# Side-chain replacements in a minibinder against a PucR family regulator

The binder covered a largely helical surface of a PucR family transcriptional regulator from Pseudonocardia. On this surface, leucine, valine and tryptophan side chains lay among charged and polar ones, bordered by loops and a stretch of strand. All structures and binding outcomes described here came from prediction, and none was measured.

Target sequence, possibly a single domain: MGVSAGVPAGHELLLRLAGRVPDELLWRLRDWLAAGDTTALGAVLPRTLLRHRIGLTGHERSLLAEVVGPDAPSRRLVDAVLPGTPPAPPTFTAGEPDLAAWSALSVVRDEASALLLAVRDDGARVLLVRDAQRPHLLAAAVARLLRVHGDRVPRVEALTGDAPTEYHEAACTAAASLWSREPVPTG

Starting design, a 91-residue minibinder: MERKEVEEFEDAYLKFNRLMVKEVFSKISEKEIQRFFSGGGEEFEEFWKKLREKLKPYMTDLLKKIFDKQYENLLEIREAYKEYYKKKGEQ

Predicted starting complex, target first:
Amino acid sequence: MGVSAGVPAGHELLLRLAGRVPDELLWRLRDWLAAGDTTALGAVLPRTLLRHRIGLTGHERSLLAEVVGPDAPSRRLVDAVLPGTPPAPPTFTAGEPDLAAWSALSVVRDEASALLLAVRDDGARVLLVRDAQRPHLLAAAVARLLRVHGDRVPRVEALTGDAPTEYHEAACTAAASLWSREPVPTG
Amino acid sequence: MERKEVEEFEDAYLKFNRLMVKEVFSKISEKEIQRFFSGGGEEFEEFWKKLREKLKPYMTDLLKKIFDKQYENLLEIREAYKEYYKKKGEQ
């Protein structure tokens, strides 16, 4: 029931929803999470999943339940969300950095170990951050900076360790490495 | 540092970056931005000294911290930029 308990679950769930929830909505949901407004997130997220007919795995449903909490009016909607599996990941290519992407390093350099840039097959630019110490805060901070540079629908994936989904594996594998704290040996 | 103090710093940092985009980066070409990041250190240092002088009358403790932090960030960005394009040229 604590706010801190819902934050890790919320961050993981929103990562798993990348490429499944509209990007325009996803960055706003992440911004609410960073602000600690899990009540608002818990009210909106189940209805969003139902509206877009997005199905969840059992694990993802458990994460949603943690975000919503046991006493919220929307708790019953968690059970109504369809079962499902993640779709196949899109194809990514290495992105070409611009000023906005380079500027993201100003937020990333003290909080993470790498900054990556991929382009999804629909043309969307996706920034990925590896080994984020406070990933939900970092994702929102980078997104806000990207918006300062004119990116109206910022797409930022802040990872703490192994990629949680095939979407993130595909993105990280294809991405251009803009910066890393330590050189990564080619293996 | 309390949550409110962190939020105040982040808000001021975003405001500073809006000013940098509006007053500097939006007014120069892509080629000039590339020179800013990849060029010699003397041109960058001269620019930064002039900017500091212009902002000196307005320097609060918070703005000074943001300004000094942004300098450090830009040095790191310049290094990352140079390394990225060096590797790309080696392909």

Binder helix 1 ran across the target's S106, R144, L145, V148 and H149, while binder F25 and F37 met target L99. Helix 4 lay along the target's W102, L105, R109 and W179 and reached the loop carrying E96 and P97. Each variant was made from, and compared with, the best design up to that point, called the working design.

## 1. V6->E

According to the prediction, V6->E made the binder better at holding the target. The valine, in helix 1, had made no steady contact, whereas the glutamate formed a salt bridge with target R134. Binder R3 also came against target L137, close to the like charge of R134, and binder Y13 settled against target S106. The new charge pair probably secured this end of the helix. E6 entered the working design.

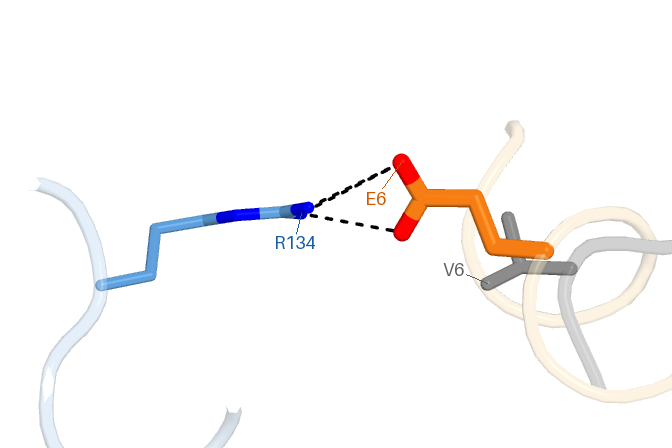
V6->E beside target R134, with the old side chain in gray, the new one in orange and target residues in blue. Dashes in these pictures mark polar contacts in a single prediction; a bond that most other predictions lack is treated as absent in the text.

## 2. Y81->R

With Y81->R, predicted binding was far poorer. The arginine in helix 4 still touched target W102, as the tyrosine had, but binder E76 lost its hydrogen bond to target W179 and binder Y13 fitted less closely against target S106. A flexible, charged side chain was probably a poor substitute for an aromatic ring beside the tryptophan. Y81 was retained.

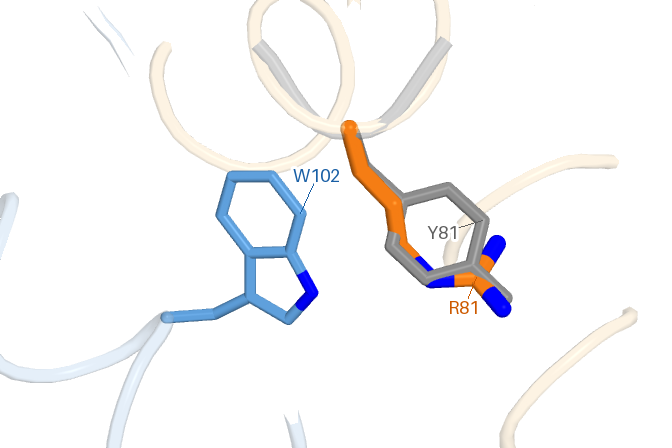
Y81->R shown with target W102.

## 3. R18->I

By the model's reckoning, the R18->I variant was a far weaker binder than the working design. Both side chains rested on target V148, but contacts shifted along helix 1. Binder L14 reached target A141 and binder N17 hydrogen-bonded to target S106, while binder E6 and R3 lost their partners, R134 and L137. The shorter, branched isoleucine may have reseated the helix unfavorably. R18 stayed.

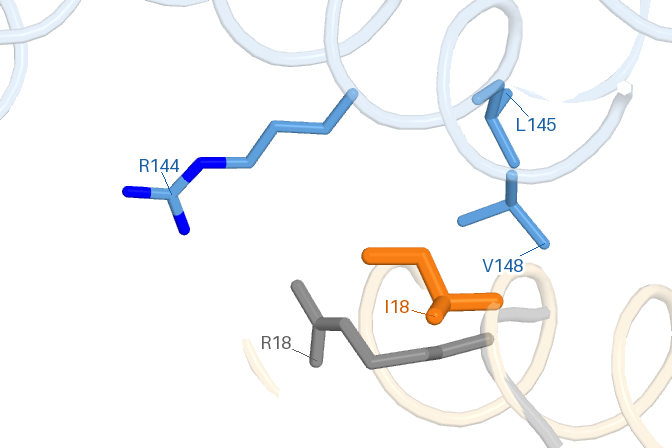
R18->I with target R144, L145 and V148, the old binder laid onto the new pose.

## 4. V21->N

Carrying V21->N, the binder was expected to attach much less firmly. The valine in helix 1 had lain against target H149; the asparagine hydrogen-bonded to it instead, and binder R3 left target L137. The hydrogen bond probably could not repay the loss of nonpolar contact and the cost of stripping water from an amide. The variant was discarded.

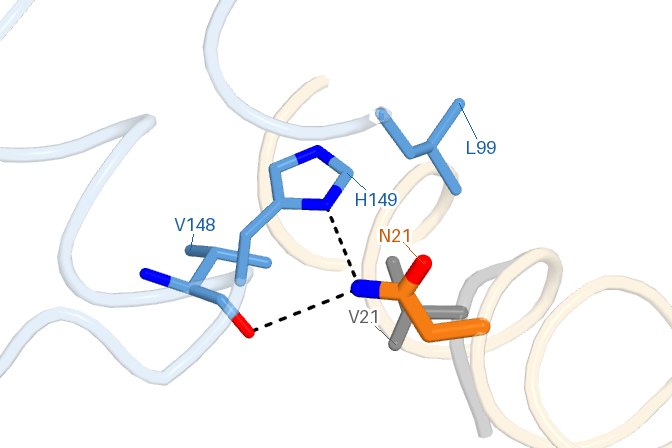
V21->N among target L99, V148 and H149.

## 5. E76->N

The computation for E76->N gave weaker binding. The glutamate in helix 4 had lain across target L105 and R109 and hydrogen-bonded to W179. Asparagine kept only the contact with R109, and binder N73 lost its hydrogen bond to that arginine. The shorter polar side chain apparently covered too little of this patch, and it was not adopted.

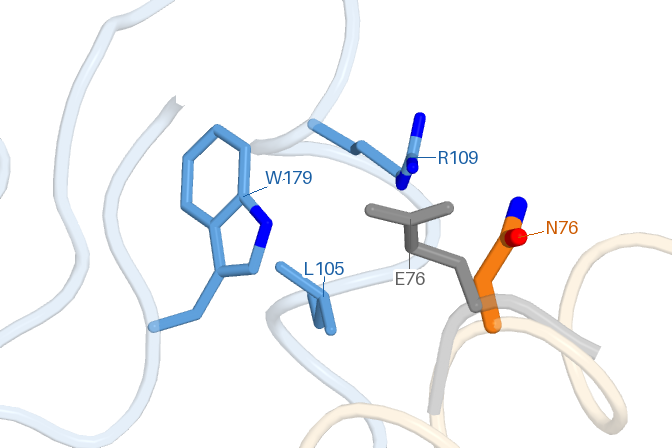
E76->N with target L105, R109 and W179.

## 6. Y13->H, V21->L, E76->L and Y81->F

Together, Y13->H, V21->L, E76->L and Y81->F left the binder, according to the prediction, about as good at holding the target. In helix 1, H13 kept the hydrogen bond to target S106 and leaned on L145, while L21 touched target V148 as well as H149. In helix 4, L76 covered target L105 and R109 without bonding to W179, and F81 stayed against target W102. Binder E10 also gained a salt bridge with target R144.

The result suggested that nonpolar side chains were tolerated at 21, 76 and 81, although gains and losses could have cancelled. None of the four was carried forward.

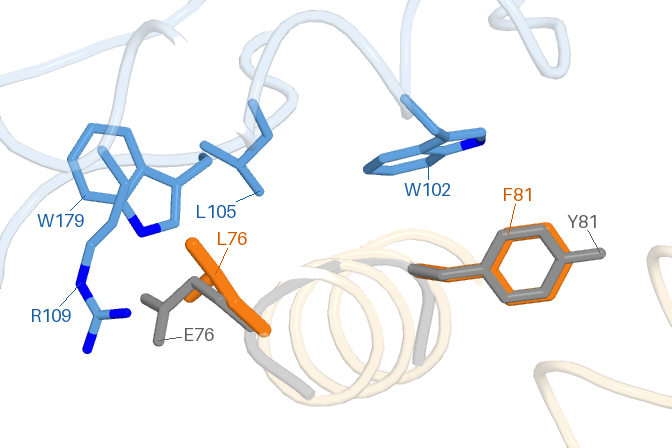
E76->L and Y81->F with target W102, L105, R109 and W179.

## 7. N73->P

With N73->P, binding was predicted to be comparable. The asparagine in helix 4 had touched target S106 and hydrogen-bonded to R109; proline touched both without the bond. Binder Y13 and F25 gained contacts with target V107 and H149, respectively, while the salt bridge from binder E6 to target R134 disappeared. These changes may have offset one another, even though proline often strains a helix. N73 was kept.

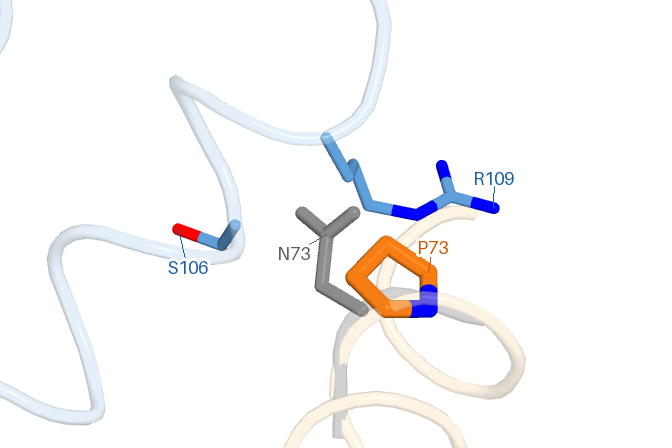
N73->P beside target S106 and R109.

## 8. Y84->N

By the model's reckoning, the Y84->N variant bound far more weakly than the working design. The tyrosine, late in helix 4, had fitted among target P97, W102 and L178. With asparagine, the binder could not be placed reliably, so its new contacts were unknown. A small amide probably could not fill the nonpolar space that the ring had occupied. Y84 remained.

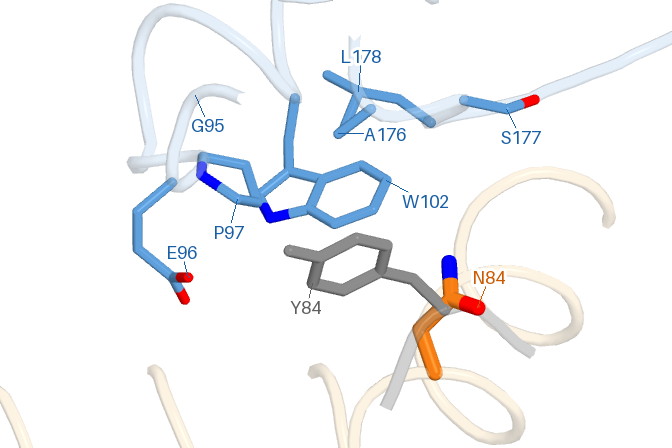
Y84->N with target G95, E96, P97, W102 and A176 to L178, the variant laid onto the earlier design's pose.

## 9. E6->Q

Carrying E6->Q, the binder was predicted to attach less firmly. Glutamine resembles glutamate in size but lacks its charge, and it made no lasting contact in place of the salt bridge to target R134. The accompanying contacts of binder R3 with target L137 and binder Y13 with target S106 also lapsed. Since valine had likewise found no partner, the negative charge appeared to be what mattered. E6 was retained.

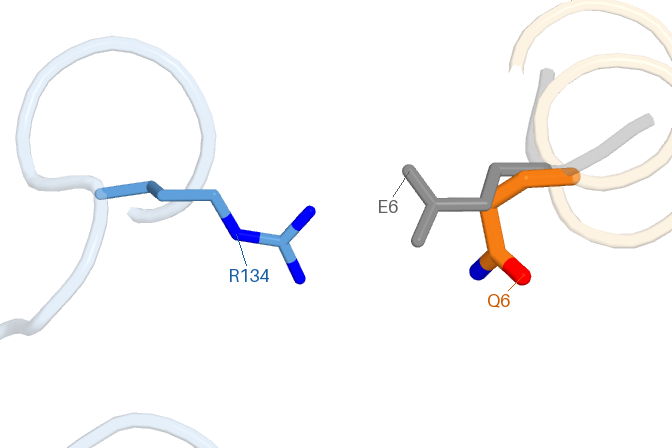
E6->Q near target R134.

## 10. R3->G

Weaker binding was computed for R3->G. The arginine, at the start of helix 1, had rested on target L137 despite the nearby positive charge of R134. Glycine made no steady contact, and binder E6 now lay near the like charge of target E111. Losing the side chain, and perhaps loosening the helix, seemed to outweigh any relief from repulsion by R134. The replacement was dropped.

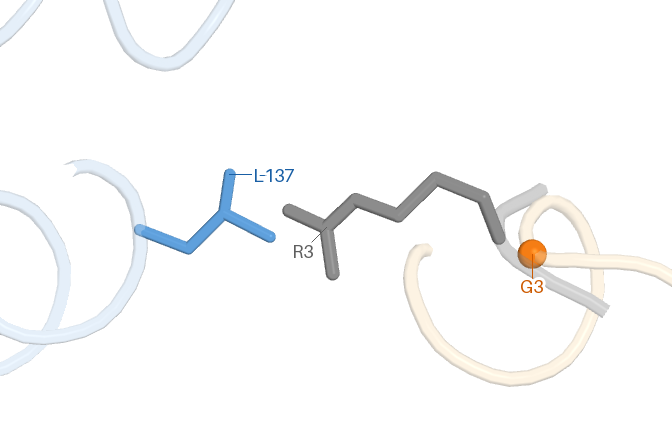
R3->G shown with target L137.

## 11. E72->F

According to the prediction, E72->F made the binder much worse at holding the target. The glutamate in helix 4 had only grazed target R109, and phenylalanine found no stable partner. Binder N73 lost its hydrogen bond to R109, and binder Y13 its close fit against target S106. The acid may have helped position the arginine, but the contacts did not explain so large an effect. E72 stayed.

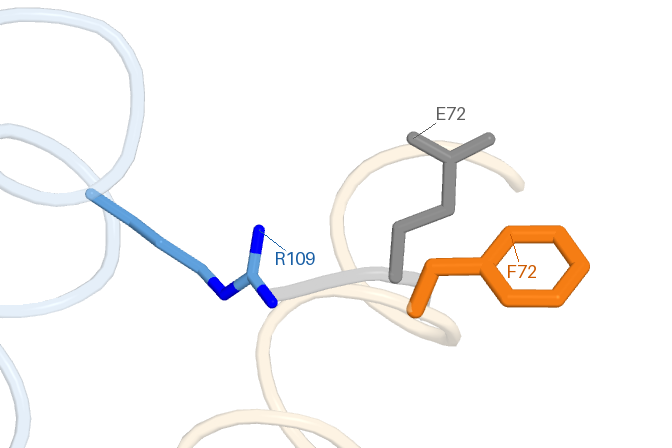
E72->F near target R109.

## 12. L51->I, D61->P, L74->F and E76->F

With L51->I, D61->P, L74->F and E76->F made together, predicted binding was better. Position 51 in helix 3 and positions 61 and 74 in helix 4 had no steady target contact before or after. F76 lay against target L105, R109 and W179, exchanging the glutamate's hydrogen bond to the tryptophan for contact with its own ring. Binder Y13 shifted toward target V107 and binder I77 reached target S106, while binder L14 left target L145.

A broad ring plausibly suited this patch, since asparagine and leucine had both failed to engage W179. No variant isolated F76, however, and the other replacements might have acted through the binder's fold. All four entered the working design.

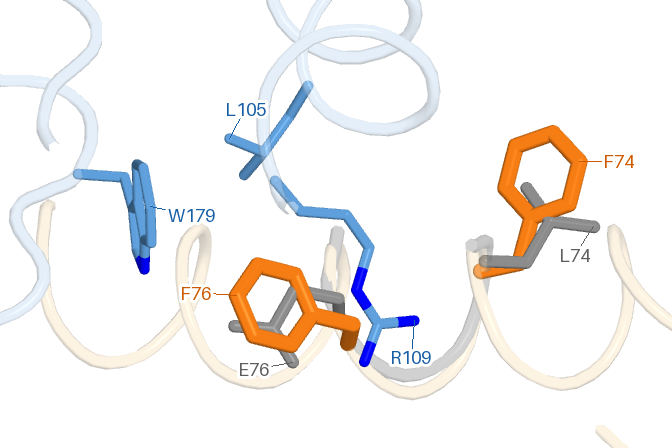
E76->F and L74->F with target L105, R109 and W179.

## 13. V21->I

By the model's reckoning, the V21->I variant was about as good a binder as the working design. Isoleucine kept the contact with target H149 and added V148, as leucine had, but binder I33 and I77 parted from target L99 and S106, respectively. The position seemed to need nonpolar character more than extra bulk. V21 was kept.

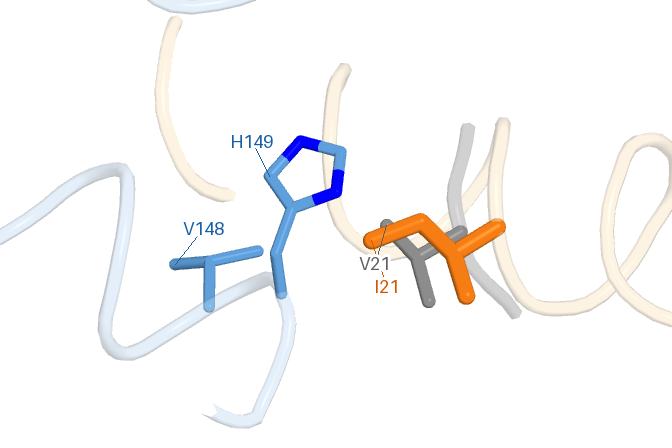
V21->I beside target V148 and H149.

## 14. E90->L

Carrying E90->L, the binder was expected to attach with similar firmness. Neither side chain, at the end of helix 4, engaged the target, so the added hydrophobic surface presumably had nothing to bury itself against. It was not taken forward.

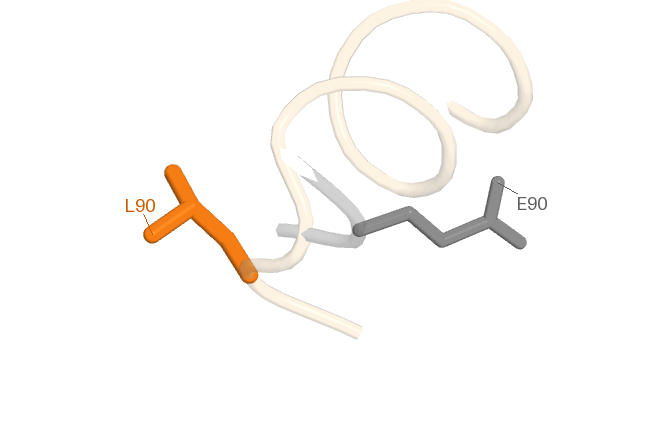
E90->L, with the old binder laid onto the new pose and no target residue close enough to draw.

## 15. R52->E

Computed binding was essentially unaltered by R52->E. This helix 3 position had no steady target contact with either residue, and was probably too remote for the charge reversal to matter. R52 remained.

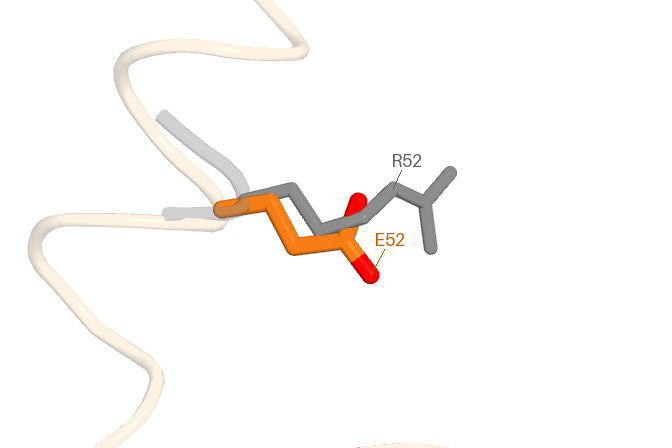
R52->E, with no target residue near enough to be shown.

## 16. G41->D

According to the prediction, G41->D made the binder no better or worse at holding the target. Neither glycine nor aspartate at this helix 3 position held a contact with it. Binder I77 slipped from target S106, apparently at little cost. The variant was set aside.

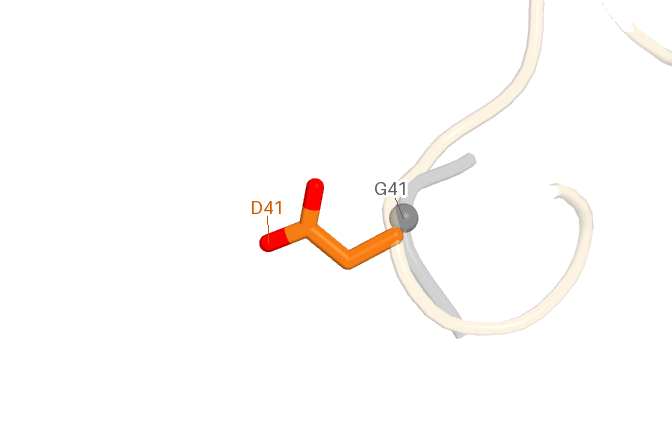
G41->D, with no target residue within drawing range.

## 17. K87->R

With K87->R, predicted binding was comparable. The lysine in helix 4 had lacked a steady partner, whereas arginine hydrogen-bonded to the backbone of target S177. At the edge of the interface, such a bond probably gained little over bonding to water. K87 was retained.

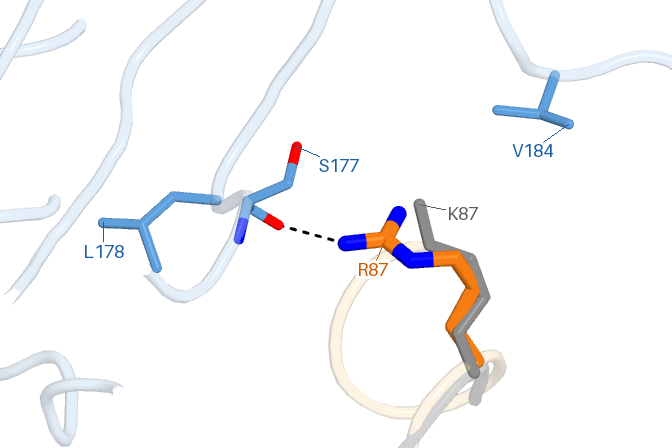
K87->R with target S177, L178 and V184.

## 18. E30->P

By the model's reckoning, the E30->P variant bound about as well as the working design. Neither residue at this helix 2 position engaged the target, and the proline seemed to be accommodated without disturbing the interface. It was not adopted.

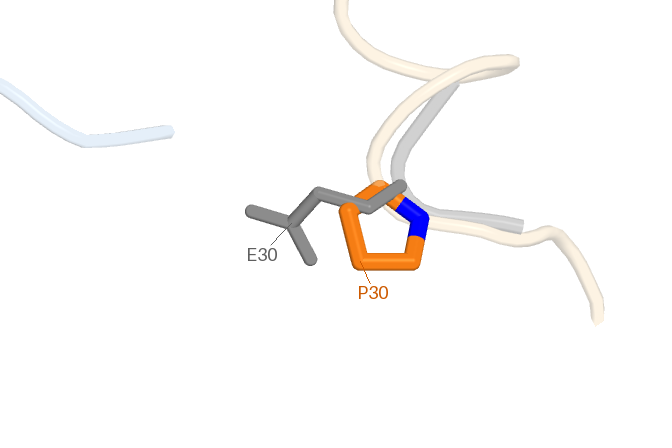
E30->P, with no target residue close enough to appear.

## The resulting design and the needs of the target

The best design was variant 12, which differed from the start by V6->E, L51->I, D61->P, L74->F and E76->F. It was predicted to bind far better than the starting design, with a confidently modelled interface.

Final sequence: MERKEEEEFEDAYLKFNRLMVKEVFSKISEKEIQRFFSGGGEEFEEFWKKIREKLKPYMTPLLKKIFDKQYENFLFIREAYKEYYKKKGEQ

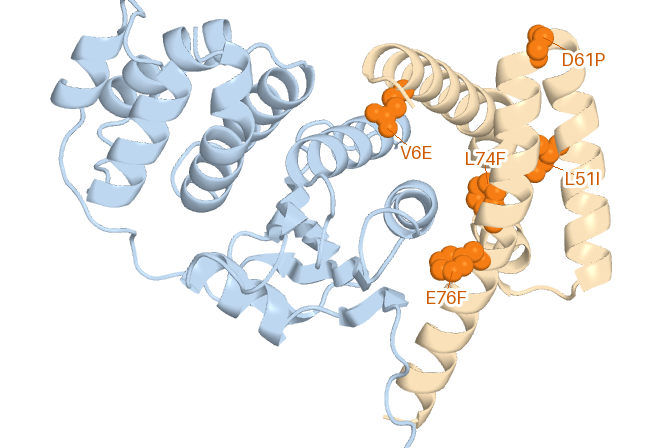
The final complex, with the target in pale blue, the binder in pale orange and side chains differing from the start as orange spheres.

On helix 4, the predictions favored large aromatic side chains: at 84 among target P97, W102 and L178, at 81 against W102, and probably at 76 across L105, R109 and W179. Binder I77 and A80 completed this nonpolar face, and K88 paired with target E96, while F25, I33 and F37 covered target L99; none of these was varied.

On helix 1, they favored a negative charge at 6 for target R134, arginine over isoleucine at 18 beside V148, and an aliphatic side chain at 21 against H149. A hydrogen bond from 13 to target S106 persisted with either tyrosine or histidine. Arginine was preferred to glycine at 3, although it was not among the final design's firm contacts.

The predictions argued against asparagine at 21, 76 or 84, arginine at 81, a neutral side chain at 6 and phenylalanine in place of E72. Single replacements away from the interface, or an added hydrogen bond at its rim, brought no computed benefit.